Researcher: The target is a BON domain-containing protein from Roseateles.

Target sequence: MPAPSDADLAYMAQAALTWNPSLPPGGVRARVEAGWLTLSGEVRWHCQRQDAVNCVRHLPGIAGVNNCITVQPSATHAPFRGAT

Starting minibinder sequence: SRIERAIAALKRLIRVAEEARRSGRVREGIERLIEAVEEAIRRNPRIAEFLRLLVEHLRKVLANPGMSDDEARAFLDRLMPRLREGVERERARL

Here is the predicted structure of the unmutated complex.
Amino acid sequence: MPAPSDADLAYMAQAALTWNPSLPPGGVRARVEAGWLTLSGEVRWHCQRQDAVNCVRHLPGIAGVNNCITVQPSATHAPFRGAT
Amino acid sequence: SRIERAIAALKRLIRVAEEARRSGRVREGIERLIEAVEEAIRRNPRIAEFLRLLVEHLRKVLANPGMSDDEARAFLDRLMPRLREGVERERARL
């Protein structure tokens, strides 16, 4: 069983992310280097960040996952603006 | 060849997914797509890992009773470009 190449892992990871309906289209990208998968991009909710990792962490041949996805700040900011 | 057989399998799966997408009974079409993908896994070990990933996601669609038929069709619309990309990736290996 030949190990998947980095390109094969990236292809499968990007397919899994695209097929996940809870993620924004095109909002999460996957890169692979030496079997290490790095997820990047921006999502609206913390649960989306975790869902992206869960989509891909069990792909065969993965050495590990670096989760570099950020969560968008709330559109409603804290009311501390103008406290002086 | 093994590559040509994988290409033929992926093209068949695209046709079955298109039929499911057009169907008035999209979830029954997805059930038939799962059967076709499982058969393709048995016959095509070189793409079986990708196809198992596909079955996993198709089953999640069927397991979600709150997903409307239109949402299921939207999932098939996202699925088909990845199958078409798979055909091109296999062609590049010829």
């Amino acid at each position: 069983m030949p190990a998947p190449s980095d390109a094969d892992l990236a292809y499968m990871a990007q397919a899994a992310l695209t097929w996940n309906p809870s993620l924004p289209p095109g909002g999460v990208r996957a890169r692979v280097e030496a079997g290490w998968l790095t997820l990047s991009g921006e999502v609206r909710w913390h649960c989306q960040r975790q869902d992206a990792v869960n989509c891909v962490r069990h792909l065969p041949g993965i050495a590990g996952v670096n989760n570099c996805i950020t969560v968008q700040p709330s559109a409603t900011h804290a009311p501390f603006r103008g406290a002086t | 060849s093994r590559i040509e057989r994988a290409i033929a399998a992926l093209k068949r799966l695209i046709r079955v997914a298109e039929e499911a997408r057009r169907s008035g009974r999209v979830r029954e079409g997805i059930e038939r797509l799962i059967e076709a993908v499982e058969e393709a896994i048995r016959r095509n070990p070189r793409i079986a890992e990708f196809l198992r990933l596909l079955v996993e996601h198709l089953r999640k669609v069927l397991a979600n009773p709150g997903m409307s038929d239109d949402e299921a069709r939207a999932f098939l619309d996202r699925l088909m470009p990845r199958l078409r990309e798979g055909v091109e990736r296999e062609r590049a290996r010829l």

Modeller: All structures and binding outcomes here are computed rather than measured.

Researcher: Would Leu79Val hurt how this binder sticks to the target?

Modeller: No, it's predicted to help a great deal, and it becomes the baseline. On binder helix 4, both leucine and valine rest against target Trp19, so the contacts don't explain the gain. The shorter side chain may fit better beside the bulky indole ring.

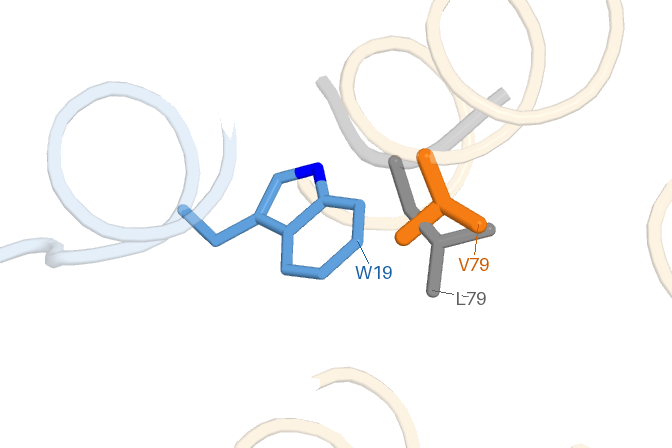
Leu79Val beside target Trp19, with the old side chain gray, the new one orange and the target blue. These views use one predicted model apiece and draw its polar contacts as dashes; only those that persist from model to model count as bonds in the text.

Researcher: If I introduce Leu53Trp/Arg82Met, does binding go down?

Modeller: Yes, predicted binding drops sharply, so the baseline stays. Leu53, on binder helix 3, touches target Met12, Ala16 and Trp19, while Arg82, on helix 4, hydrogen-bonds to target Thr18. The variant has no reliable bound structure. Tryptophan may be too bulky, but neither substitution can be blamed alone.

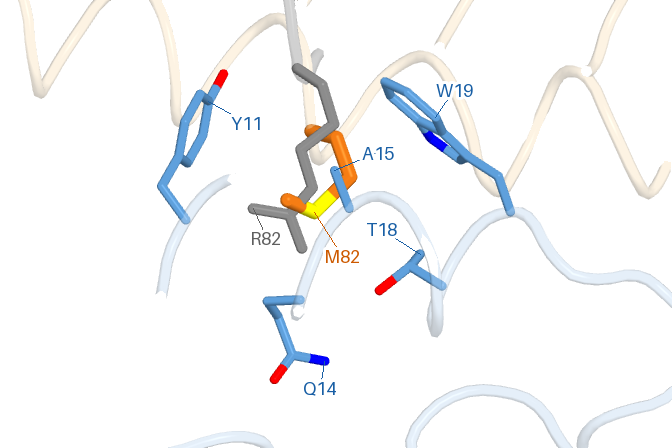
Arg82Met with target Tyr11, Gln14, Ala15, Thr18 and Trp19.

Researcher: Is the Phe75Leu variant worse at binding than the baseline?

Modeller: Yes, it's predicted to be worse and is set aside. Either residue reaches target Trp19 from binder helix 4, but phenylalanine's flat aromatic ring may suit the indole better.

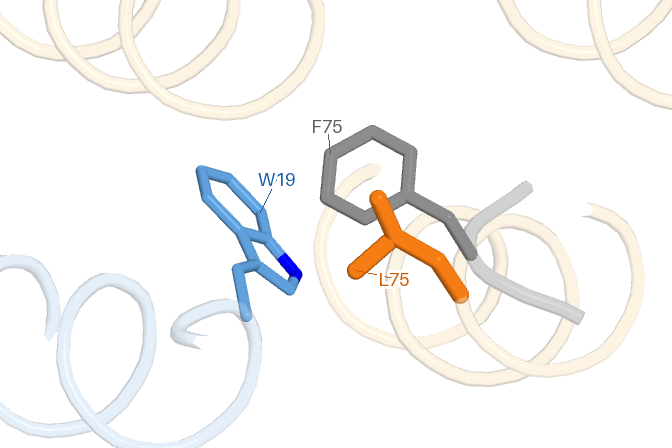
Phe75Leu beside target Trp19.

Researcher: Should I prioritize Phe50Leu/Arg82Val when choosing which binders to make?

Modeller: Yes, predicted binding rises, and both substitutions join the baseline. Leu50, on binder helix 3, keeps phenylalanine's contacts with target Tyr11, Met12 and Trp19. Val82 gives up arginine's contact with target Gln14 and hydrogen bond to Thr18, but sits against Tyr11, Ala15, Thr18 and Trp19. Binder His57 also gains a hydrogen bond to the target's Trp19 backbone. Compact nonpolar side chains may suit this hydrophobic helix face, though the credit can't be divided.

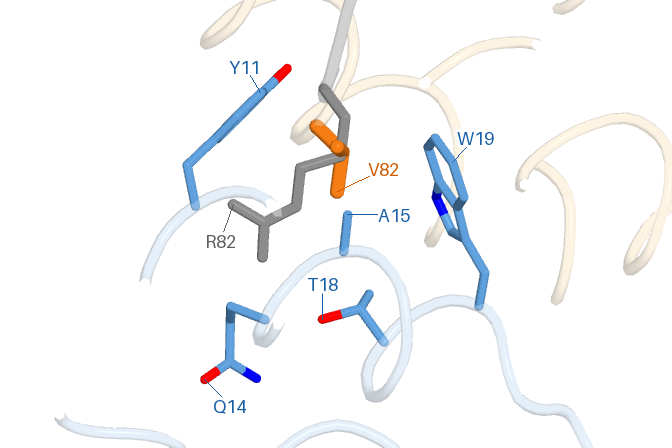
Arg82Val with target Tyr11, Gln14, Ala15, Thr18 and Trp19.

Researcher: Is complex formation favored or disfavored by Val82Gly?

Modeller: Disfavored in the prediction, so valine stays. Glycine keeps the backbone hydrogen bond to target Tyr11 but loses all of valine's packing, probably leaving a hollow. New contacts elsewhere, including with target Pro21, apparently don't compensate.

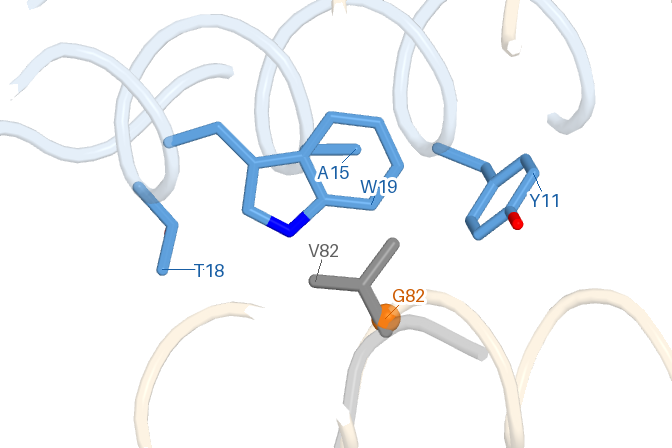
Val82Gly with target Tyr11, Ala15, Thr18 and Trp19.

Researcher: Would Leu53Ala weaken the binder's hold?

Modeller: Yes, it's predicted to hurt and isn't kept. Leucine spans target Ala15, Ala16 and Trp19, whereas alanine reaches only Trp19. A methyl group seems too short to cover that patch.

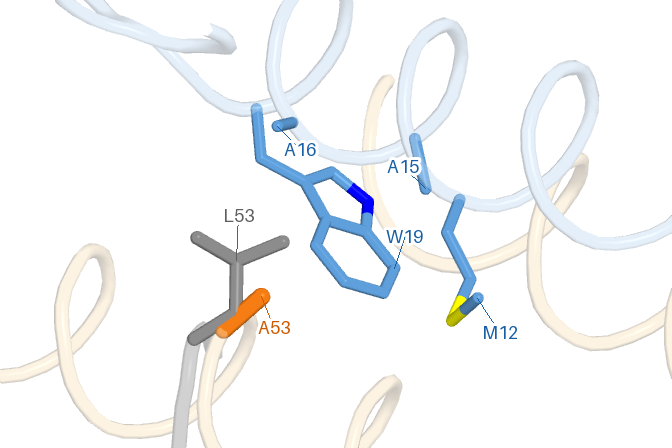
Leu53Ala with target Met12, Ala15, Ala16 and Trp19.

Researcher: So if I introduce Leu53Asn, does binding go down?

Modeller: Yes, it's expected to drop, and leucine stays. Asparagine still meets target Ala16 and Trp19 but loses Ala15. It is close to leucine in size, so the cost may come from burying a polar amide against nonpolar groups.

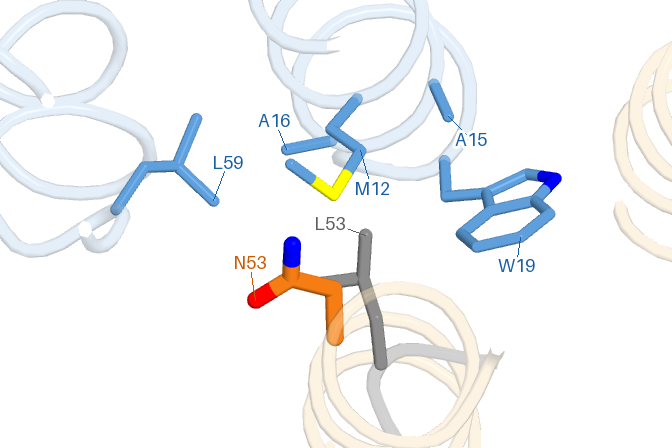
Leu53Asn with target Met12, Ala15, Ala16, Trp19 and Leu59.

Researcher: Does the Arg78Gln variant bind worse than the baseline?

Modeller: No, it's predicted to be about equivalent, and the baseline is unchanged. From binder helix 4, arginine hydrogen-bonds to the backbone of target Thr18, Asn20 and Leu23 and touches Pro25. Glutamine retains only a backbone hydrogen bond to target Trp19. Perhaps the lost bonds add little because water competes for them.

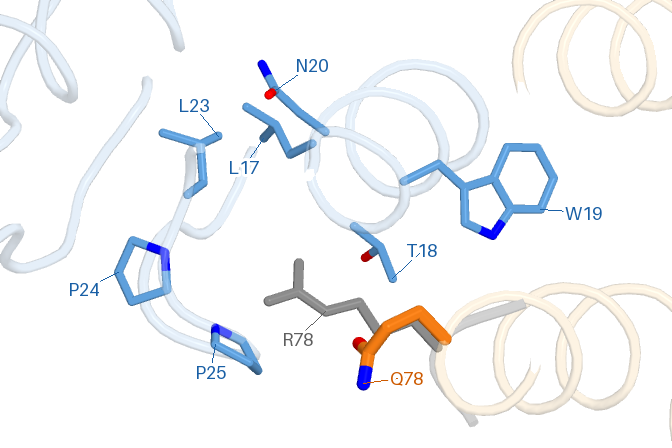
Arg78Gln with target Thr18, Trp19, Asn20, Leu23 and Pro25.

Researcher: Should Leu54Tyr/Val82Ile be a priority?

Modeller: No, leave it out; predicted binding falls steeply. Position 54, on binder helix 3, still touches target Trp19, and Ile82 keeps valine's partners, but binder His57 and Arg78 lose their hydrogen bonds to Trp19. Both substitutions add bulk, so either could crowd the tryptophan.

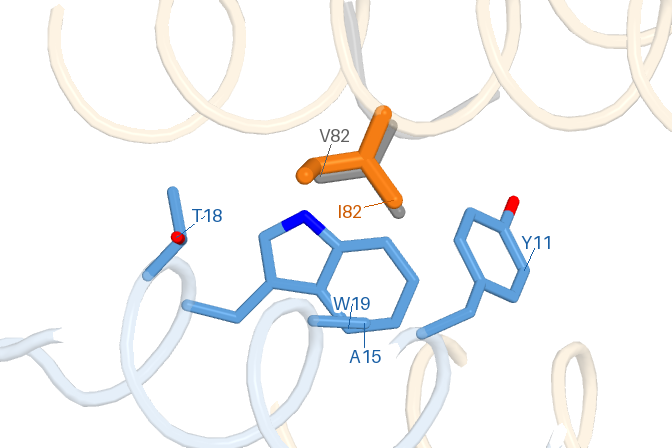
Val82Ile with target Tyr11, Ala15, Thr18 and Trp19.

Researcher: Does Gly86Ile favor or disfavor the complex?

Modeller: It's predicted to disfavor it strongly, so glycine stays. On binder helix 4, the glycine backbone hydrogen-bonds to target Tyr11. Isoleucine replaces that bond with side-chain contact, and binder Val82 stops packing against Tyr11. Having no side chain probably leaves room for the tyrosine to approach the helix.

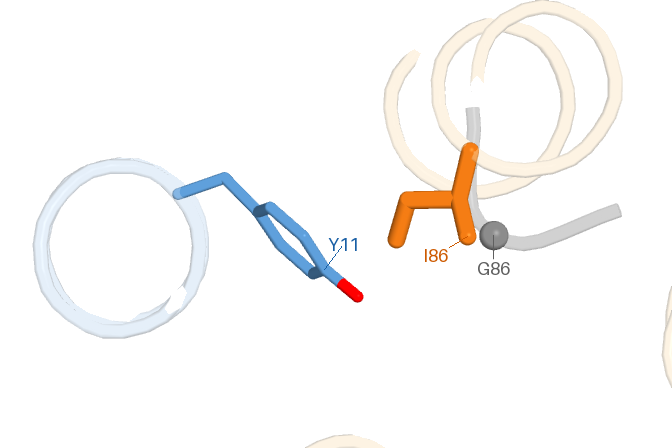
Gly86Ile beside target Tyr11.

Researcher: Would Leu54Ile hurt binding?

Modeller: Yes, it's predicted to hurt badly and is dropped. Isoleucine still touches target Trp19, but binder Leu50 loses touch with target Met12 and Trp19. Leucine and isoleucine are isomers, which points to shape: branching nearer the backbone may disturb the neighboring packing.

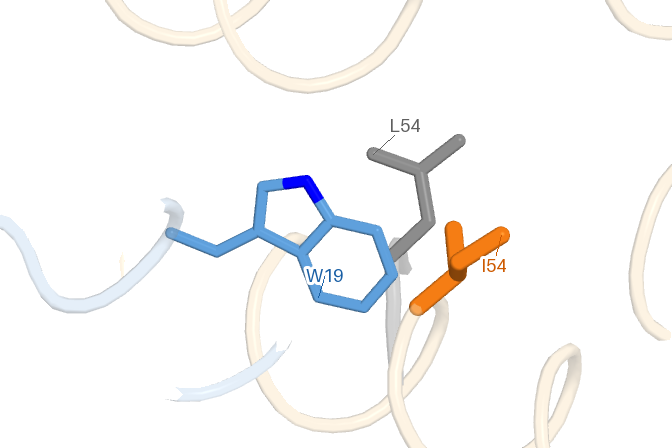
Leu54Ile beside target Trp19.

Researcher: If I introduce Leu53Met/Phe75Ser, does binding fall?

Modeller: No, predicted binding holds about steady, and the baseline stands. Methionine loses target Ala15 but reaches Met12 and Leu59 as well as Ala16 and Trp19. Serine loses phenylalanine's contact with Trp19 and finds no lasting partner. A gain may offset a loss, but neither substitution appears alone.

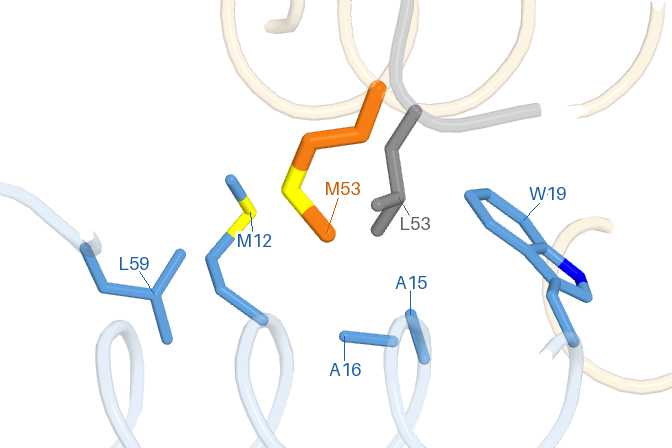
Leu53Met with target Met12, Ala15, Ala16, Trp19 and Leu59.

Researcher: Is Leu54Arg/Glu85Leu worse than the baseline?

Modeller: Yes, it's predicted to be far worse and isn't kept. In the baseline, binder Leu54 meets target Trp19, and Glu85, on binder helix 4, lies against target Tyr11. The variant can't be placed on the target with confidence. Burying arginine's charge is a plausible cost, but Glu85Leu may contribute.

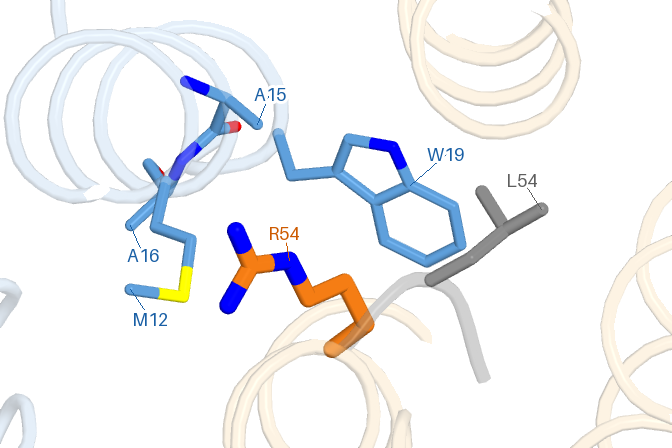
Leu54Arg with target Met12, Ala15, Ala16 and Trp19.

Researcher: Should I prioritize Leu50Trp?

Modeller: No, keep leucine; modelled binding falls a long way. Tryptophan touches the same target residues, Tyr11, Met12 and Trp19, but binder Leu53 loses target Ala16 and Trp19. The large ring may wedge the surfaces apart.

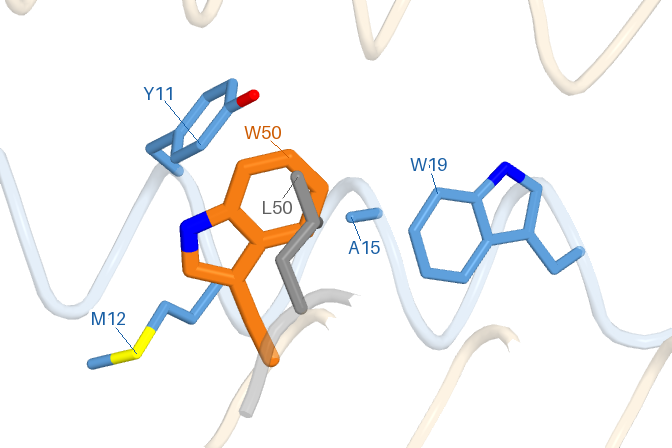
Leu50Trp with target Tyr11, Met12, Ala15 and Trp19.

Researcher: Is complex formation favored or disfavored by His57Gly?

Modeller: Strongly favored in the prediction, and this becomes the baseline. Histidine, on binder helix 3, touches target Trp19 and Asn20 and hydrogen-bonds to the Trp19 backbone. Glycine only grazes target Trp19 and Pro21, yet binder Lys60, Val61 and Phe75 now meet Pro21. Removing the ring may let that target loop settle closer, outweighing the lost bond.

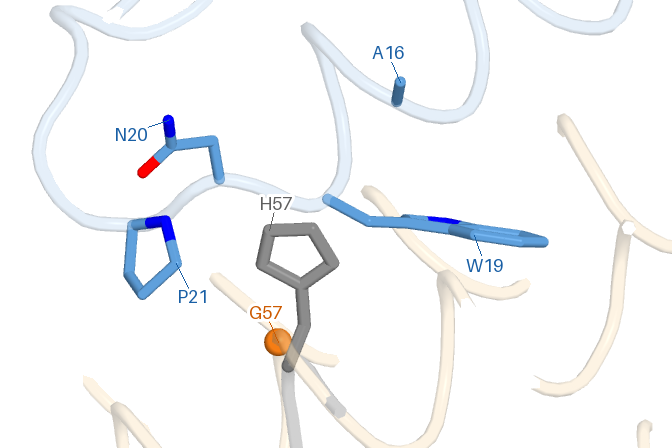
His57Gly with target Ala16, Trp19, Asn20 and Pro21.

Researcher: Would Leu53Ile/Val79Tyr hurt how the binder sticks?

Modeller: Yes, it's predicted to hurt greatly, so neither is kept. Ile53 adds contacts with target Met12 and Leu59, and Tyr79 still touches target Trp19, so the contacts don't explain the drop. Crowding by tyrosine would fit valine's advantage over leucine there, but the substitutions aren't separated.

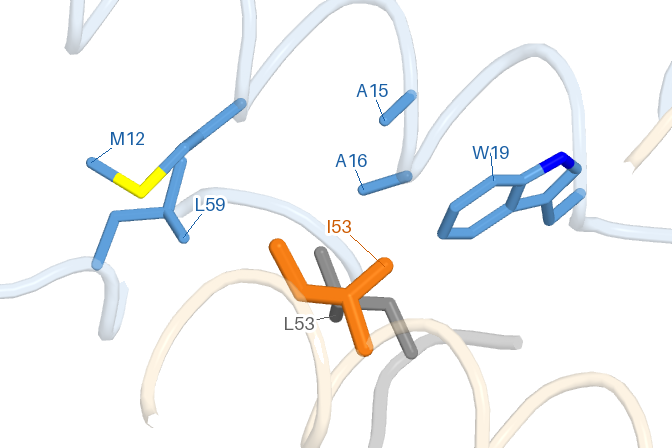
Leu53Ile with target Met12, Ala15, Ala16, Trp19 and Leu59.

Researcher: Which design is best overall?

Modeller: The one carrying Phe50Leu/His57Gly/Leu79Val/Arg82Val. It's predicted to bind far better than the start, with a confidently modelled interface.

Final sequence: SRIERAIAALKRLIRVAEEARRSGRVREGIERLIEAVEEAIRRNPRIAELLRLLVEGLRKVLANPGMSDDEARAFLDRVMPVLREGVERERARL

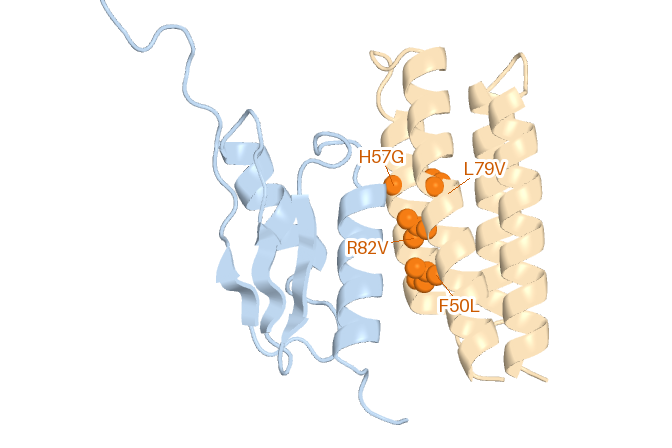
The final complex, with the target pale blue, the binder pale orange and side chains that differ from the start as orange spheres.

Researcher: What does this target want from a binder?

Modeller: The predictions favor a closely fitted nonpolar surface on binder helices 3 and 4, surrounding target Trp19 and extending over Tyr11, Met12, Ala15 and Ala16. On the binder, that means leucine at 50, 53 and 54, phenylalanine at 75, and valine at 79 and 82. They favor glycine at 57 and 86, apparently to make room for the target's Pro21 loop and Tyr11.

Binder Arg89 and Arg93 form salt bridges with target Asp8, though no variant tests their worth, and binder position 78 tolerates glutamine.

The predictions argue against added bulk at binder positions 50, 79 and 86, replacing leucine at 54 even with its isomer, alanine or asparagine at 53, and stripping the side chain from 82. Fit appears to matter more here than extra hydrogen bonds.